Side-chain changes in a nanobody against an ArnR1-like protein

The target is an archaeal ArnR1-like winged helix-turn-helix domain-containing protein: MSEFTDEEIMARLVYKLYRRGNWGESHTSFENLKKGFNQRNLGKKGFKRVDKIGEKMIKDGLLHPKSTKYGLEISLEYTRKNELIALIKKIFPDEYHDDI

The starting nanobody, numbered sequentially along its chain, is the first baseline: QWQLVESGGGLVQAGGSLRLSCTASGRTLSNLLTGWYRQTAGNEREWVAYITRNGFTLYADSVKGRFTISRDNAKNTVYLQMNSLKPEDTAVYYCAASEKDSIFSVHPDRWDSWGQGTPVTVSS

Predicted starting complex, target first:
């Protein structure tokens, strides 16, 4: 099985947040999202690569961060909903599109 | 041994500005995750801002658009520029640093080093 592209990792992060309903004030820990990745799909940098992609998504305004007593949590930025849904549809097979 | 030293705190009128500094000795801040926290009496420290090793910045919602974190690698110093100050910004401000290379891995109470704090008072 081949290594994921950065865009595939982004789409998987977005899809997990979407399925959980994490928009705006509905946050979850980034660790909950990382646990779903297999190391072989992440290349040499492993989970650090996922962290850097998450940081970039926050910088780009796709994810909204909130600091809690237990660490940084994140949610999807609702004003970017169409862009986020388009990313999911681009990367995932059509059978996943029924709920979008 | 290495230390973080804050400076720049003081008394300021609401609507005013202050710049806090956090200078490190014994370690290079560009290799560390650095953050600012603030604390009022009887409360837990509240996160204000992070700056990552590669220079990405993040802010608490309560300060976003008013505060700016930055780093001057030549001076081994991290700054917090605080504009449009409000009475609710009154607190002791602490800088903190961590060898963690991810903003997602740092617990608020498990930073590797903290400064001694610099008090900020915003009068109405």

Every structure and outcome here comes from computational prediction, and none has been confirmed by experiment.

What does N31T/L58V/P108E do to the starting binder? It is predicted to be harmless but brings no gain, so the baseline stays. In CDR2, V58 keeps leucine's contact with target P65 and adds target I58, while binder Y50 gains a hydrogen bond to target S67. In CDR3, E108 only grazes target K69, where proline rested, perhaps offsetting those gains. CDR1 position 31 makes no steady contact.

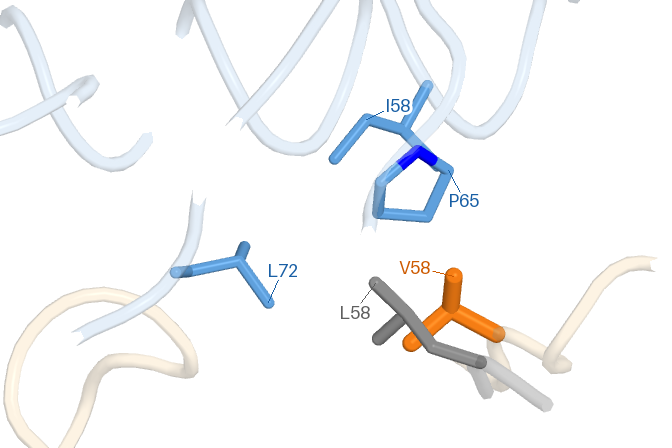
L58V beside target I58, P65 and L72, with the old side chain gray, the new one orange and target residues blue. In every panel, a dashed line is a polar contact in that particular model; the text goes by what most predictions agree on, which may be fewer bonds.

How does L58I/H107G/R110K compare? This design is predicted to bind better and becomes the baseline. Binder residue 58 trades target P65 for target I58, a natural hydrophobic partner. In CDR3, G107 gives up histidine's packing against target Y70, but K110 hydrogen-bonds to that tyrosine's backbone, whereas arginine had no steady partner. Binder D101 also moves its salt bridge from target K48 to K52. No single mutation can take the credit.

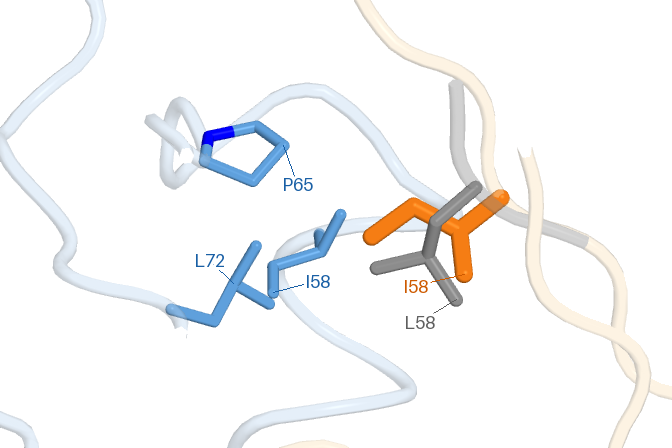
L58I beside target I58, P65 and L72.

What follows from Y50E/S102Y/F104W? It is expected to reduce affinity sharply, and the binder cannot be placed reliably. In the baseline, binder F104 nestles among target F30, D51, G54, I58 and L72, S102 hydrogen-bonds to target D51, and Y50 lies against target L72. Larger CDR3 rings may not fit, and a charge may suit that leucine poorly.

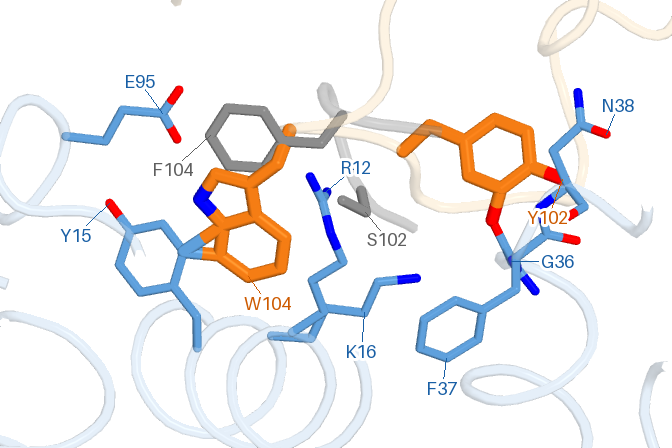
F104W and S102Y, old binder overlaid on the new pose, near target Y15, K16 and F37.

Does the CDR3 set V106I/P108E/K110E help or hurt? The calculation disfavors it. E108 gains a backbone hydrogen bond with target K69, but reversing the charge at binder position 110 removes the bond to target Y70, a plausible cost. Binder W47 and Y50 also leave target L72, while I106 remains peripheral.

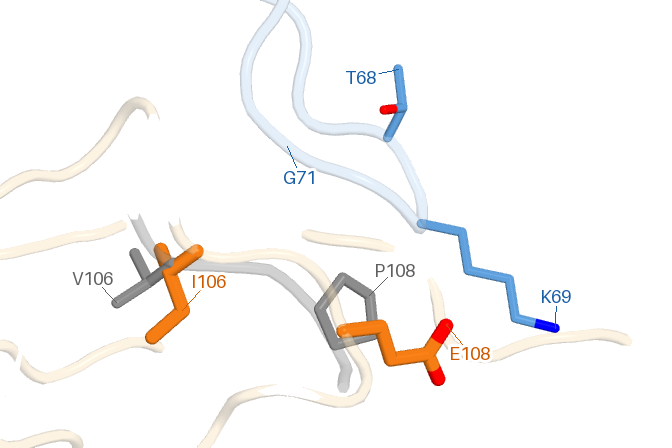
P108E and V106I beside target T68, K69 and G71.

What about T34M/R53V/F56W? These mutations are predicted to be helpful together and are carried forward. In CDR2, the broader W56 ring keeps target E55 and K59 and reaches target K56, while binder F104 adds target E55. The extra packing may outweigh the lost salt bridge between binder D101 and target K52. Binder positions 34 and 53 have no steady contacts, though indirect effects remain possible.

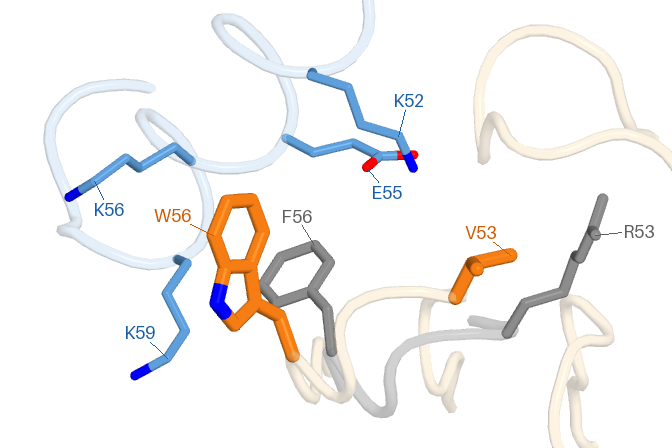
F56W and R53V with target K52, E55, K56 and K59.

How does S102R/I103N/F104G fare? It is a far poorer predicted binder, with no dependable placement. Glycine deletes the F104 ring, asparagine replaces a hydrophobic residue lying against target E55 and L72, and arginine replaces the serine bonded to target D51. Together they probably dismantle the CDR3 anchor.

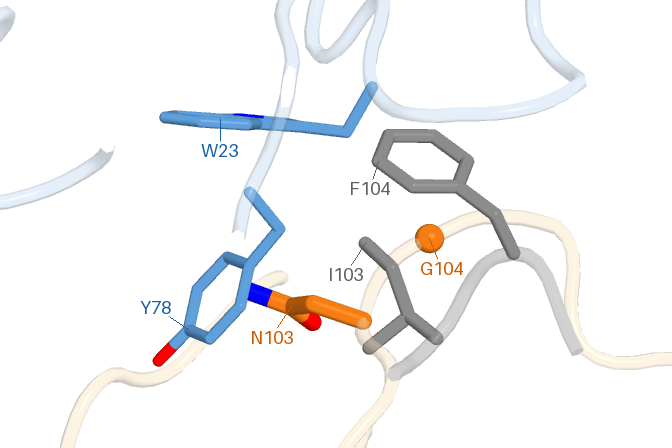
F104G and I103N, old binder overlaid on the new pose, near target W23 and Y78.

What if F104 stays and the mutations are Y59M/S102I/I103H? The design is predicted to bind much worse, and its position is uncertain. Binder Y59 only brushed target P65, so the likelier costs are losing the S102 hydroxyl and the aliphatic packing of I103. F104 alone appears insufficient.

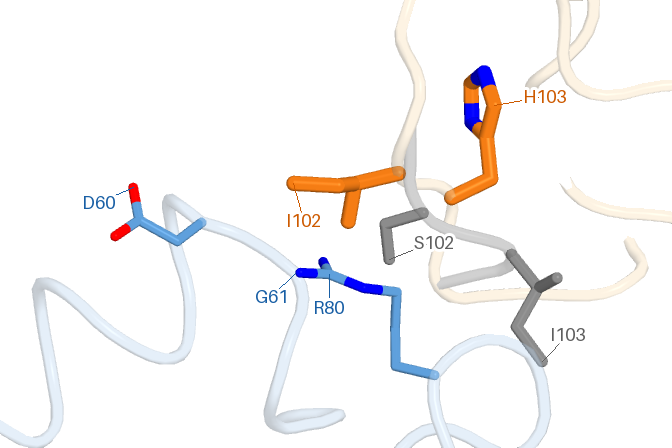
S102I and I103H, old binder overlaid on the new pose, near target D60, G61 and R80.

Where does I58Y/S102H/F104Y lead? It is strongly disfavored by the calculation, which finds no trustworthy complex. All three side chains grow, so crowding around target D51 and I58 is a reasonable guess, but there are no reliable new contacts to check.

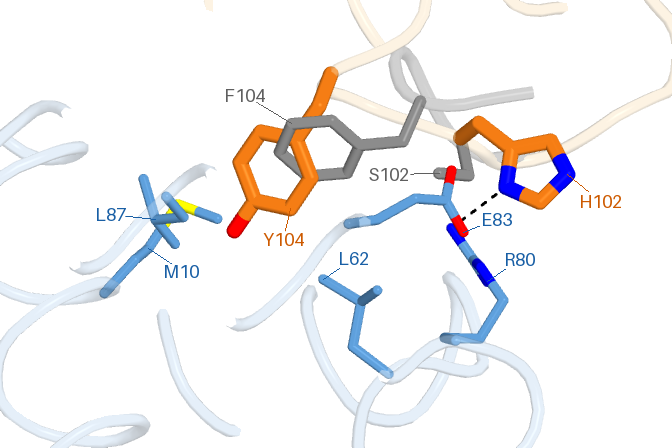
F104Y and S102H, old binder overlaid on the new pose, near target L62, R80 and E83.

What is the effect of Y59T/I103V/F104I? Predicted affinity falls steeply. Binder V103 keeps its backbone bond to target E55 but loses target L72, and I104 no longer reaches target E55 or I58. T59 has no steady partner. The smaller CDR3 residues seem to underfill the site, despite a new salt bridge elsewhere between binder E44 and target K69.

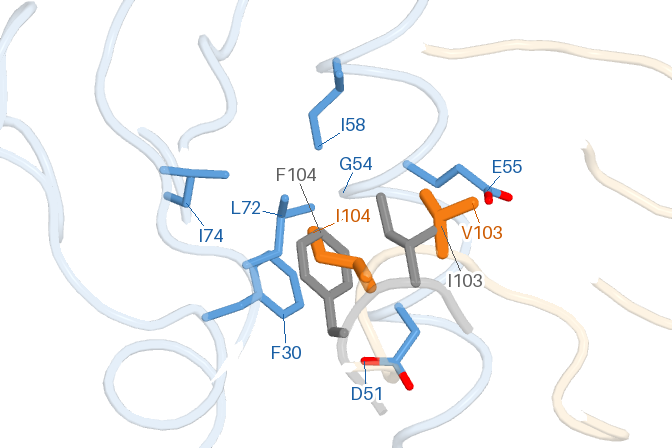
F104I and I103V among target F30, E55, I58 and L72.

And V53I/Y59F/F104Y? This combination is predicted to be very harmful. Binder Y104 keeps all of phenylalanine's neighbors and adds a hydrogen bond to the backbone of target G54, while I53 and F59 make no steady contact. Apart from binder W47 leaving target L72, the contacts offer little explanation. Burying a hydroxyl may cost more than its bond repays.

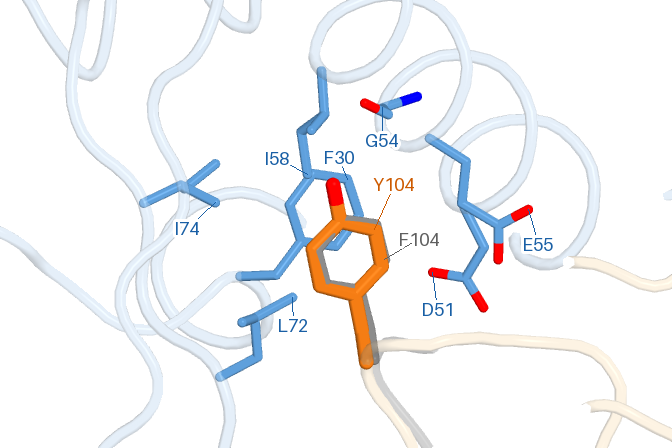
F104Y among target F30, G54, I58 and L72.

How does F104L/S105L/P108G turn out? It makes a much poorer predicted binder. L104 touches the same target residues as phenylalanine, and L105 settles against target D51, which serine only skimmed. G108 loosens the contact with target K69, and binder W47 and Y50 lose target L72. Leucine may fill the pocket less well than a flat ring, and glycine may make CDR3 too flexible.

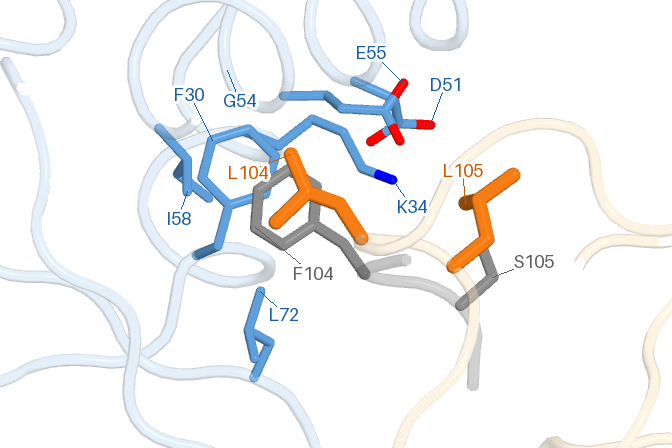
F104L and S105L among target F30, K34, D51 and L72.

What comes of N54S/K100V/P108E? It is expected to reduce affinity. Binder S54 loses a faint contact with target K52, position 100 remains unengaged, and E108 touches target Y70 as well as K69. Binder W56 trades target K56 for target I58. These modest changes do not clearly explain the decline.

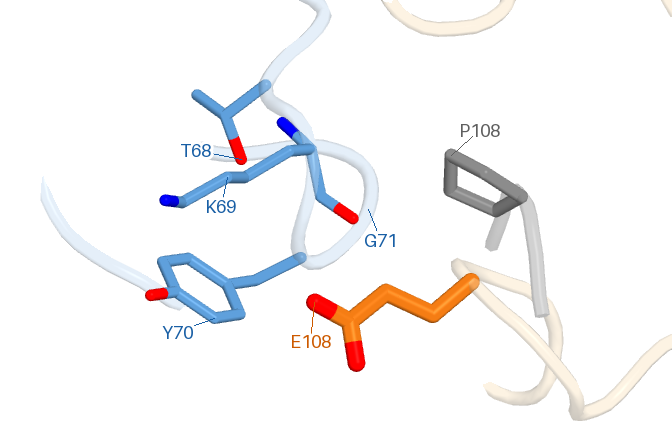
P108E beside target T68, K69, Y70 and G71.

Is L33I/W56F/P108E a gain or a loss? It is expected to enhance affinity and becomes the baseline. The pose shifts, and the backbone of binder E108 hydrogen-bonds to those of target T68 and K69. Unlike proline, glutamate has a backbone NH to donate, but P108E also appeared in designs that did not improve, so any benefit seems to depend on context. The restored F56 lies against target E55 and I58, binder Y50 bonds to target S67, and binder I58 moves from target I58 to L72. In CDR1, I33 has no steady contact.

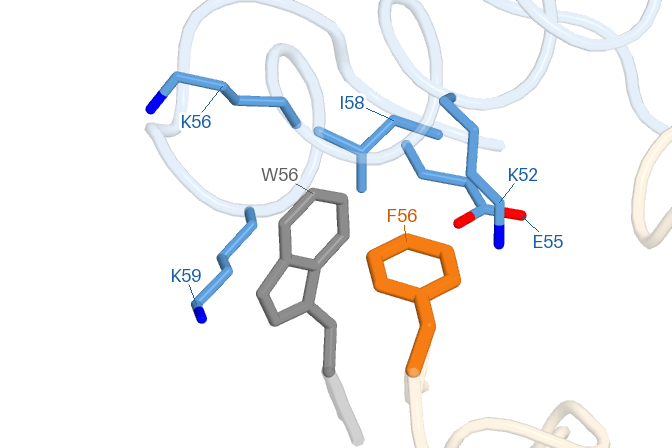
W56F beside target E55, K56, I58 and K59.

What does F104R/E108S/K110F do from here? The calculation heavily disfavors it and cannot settle on a binding mode. Arginine brings a charge to the largely hydrophobic site around target F30, I58 and L72, the likeliest problem. The other mutations may also disturb contacts with the target loop from T68 to Y70.

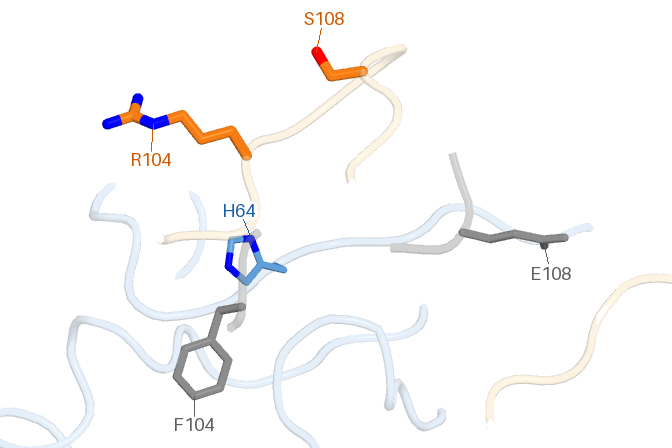
F104R and E108S, old binder overlaid on the new pose, near target H64.

How about Y50I/F56D/V106L? It is predicted to bind far worse. Binder I50 loses tyrosine's hydrogen bond and packing with target S67. D56 forms a salt bridge with target K59 but abandons target E55 and I58, and L106 stays marginal. The ion pair apparently cannot make up for the missing CDR2 rings.

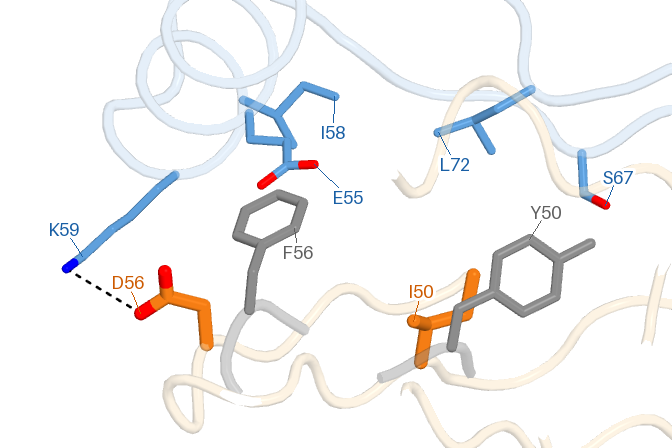
F56D and Y50I with target E55, I58, K59 and S67.

What happens with Y50F/I58T/F104N? A large loss of affinity is expected, and no convincing complex emerges. F50 lacks the hydroxyl for bonding to target S67, while T58 and N104 put smaller, polar groups where hydrophobic ones met target L72. Any of these could contribute.

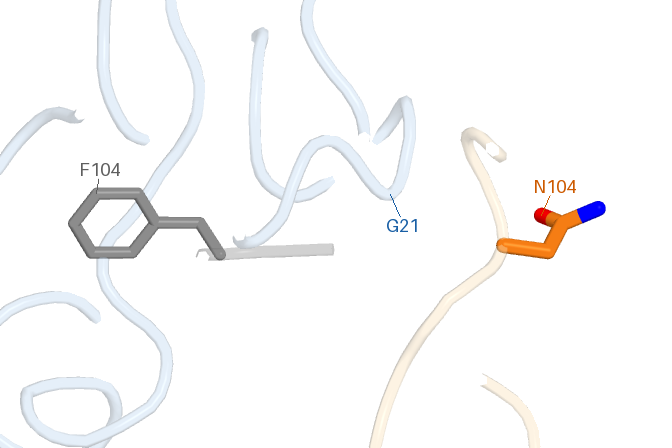
F104N, old binder overlaid on the new pose, near target G21.

The best design overall carries L33I/T34M/R53V/L58I/H107G/P108E/R110K. Its interface is confidently modelled, and it is predicted to bind far better than the start.

Its sequence is: QWQLVESGGGLVQAGGSLRLSCTASGRTLSNLIMGWYRQTAGNEREWVAYITVNGFTIYADSVKGRFTISRDNAKNTVYLQMNSLKPEDTAVYYCAASEKDSIFSVGEDKWDSWGQGTPVTVSS

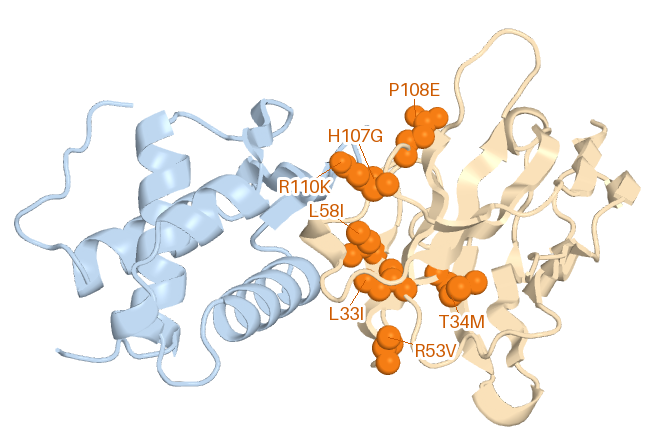
The final complex, with the target pale blue, the binder pale orange and side chains that differ from the start as orange spheres.

Against this target, the predictions favor phenylalanine at binder position 104, seated among target F30, G54, I58 and L72. Every design replacing it fares far worse, though each carries other mutations too. Beside it they favor a small hydrogen-bonding S102 for target D51 and retention of I103, with D101 pairing with target K48 and S105 bonding to target E31. In CDR2 they favor Y50 for target S67, an aromatic residue at 56 against the helix bearing target E55, and an aliphatic residue at 58 near target P65 and L72. Framework W47 and D61 add contacts with target S67 and H64, respectively.

Along the target loop from T68 to Y70, the favored arrangement uses backbone hydrogen bonds from binder E108 and D109, with K110 against target Y70. The predictions argue against designs that resize the 104 ring or add polarity there, put bulk at 102, strip the CDR2 aromatics or make position 110 acidic, even when they pick up a new hydrogen bond or salt bridge.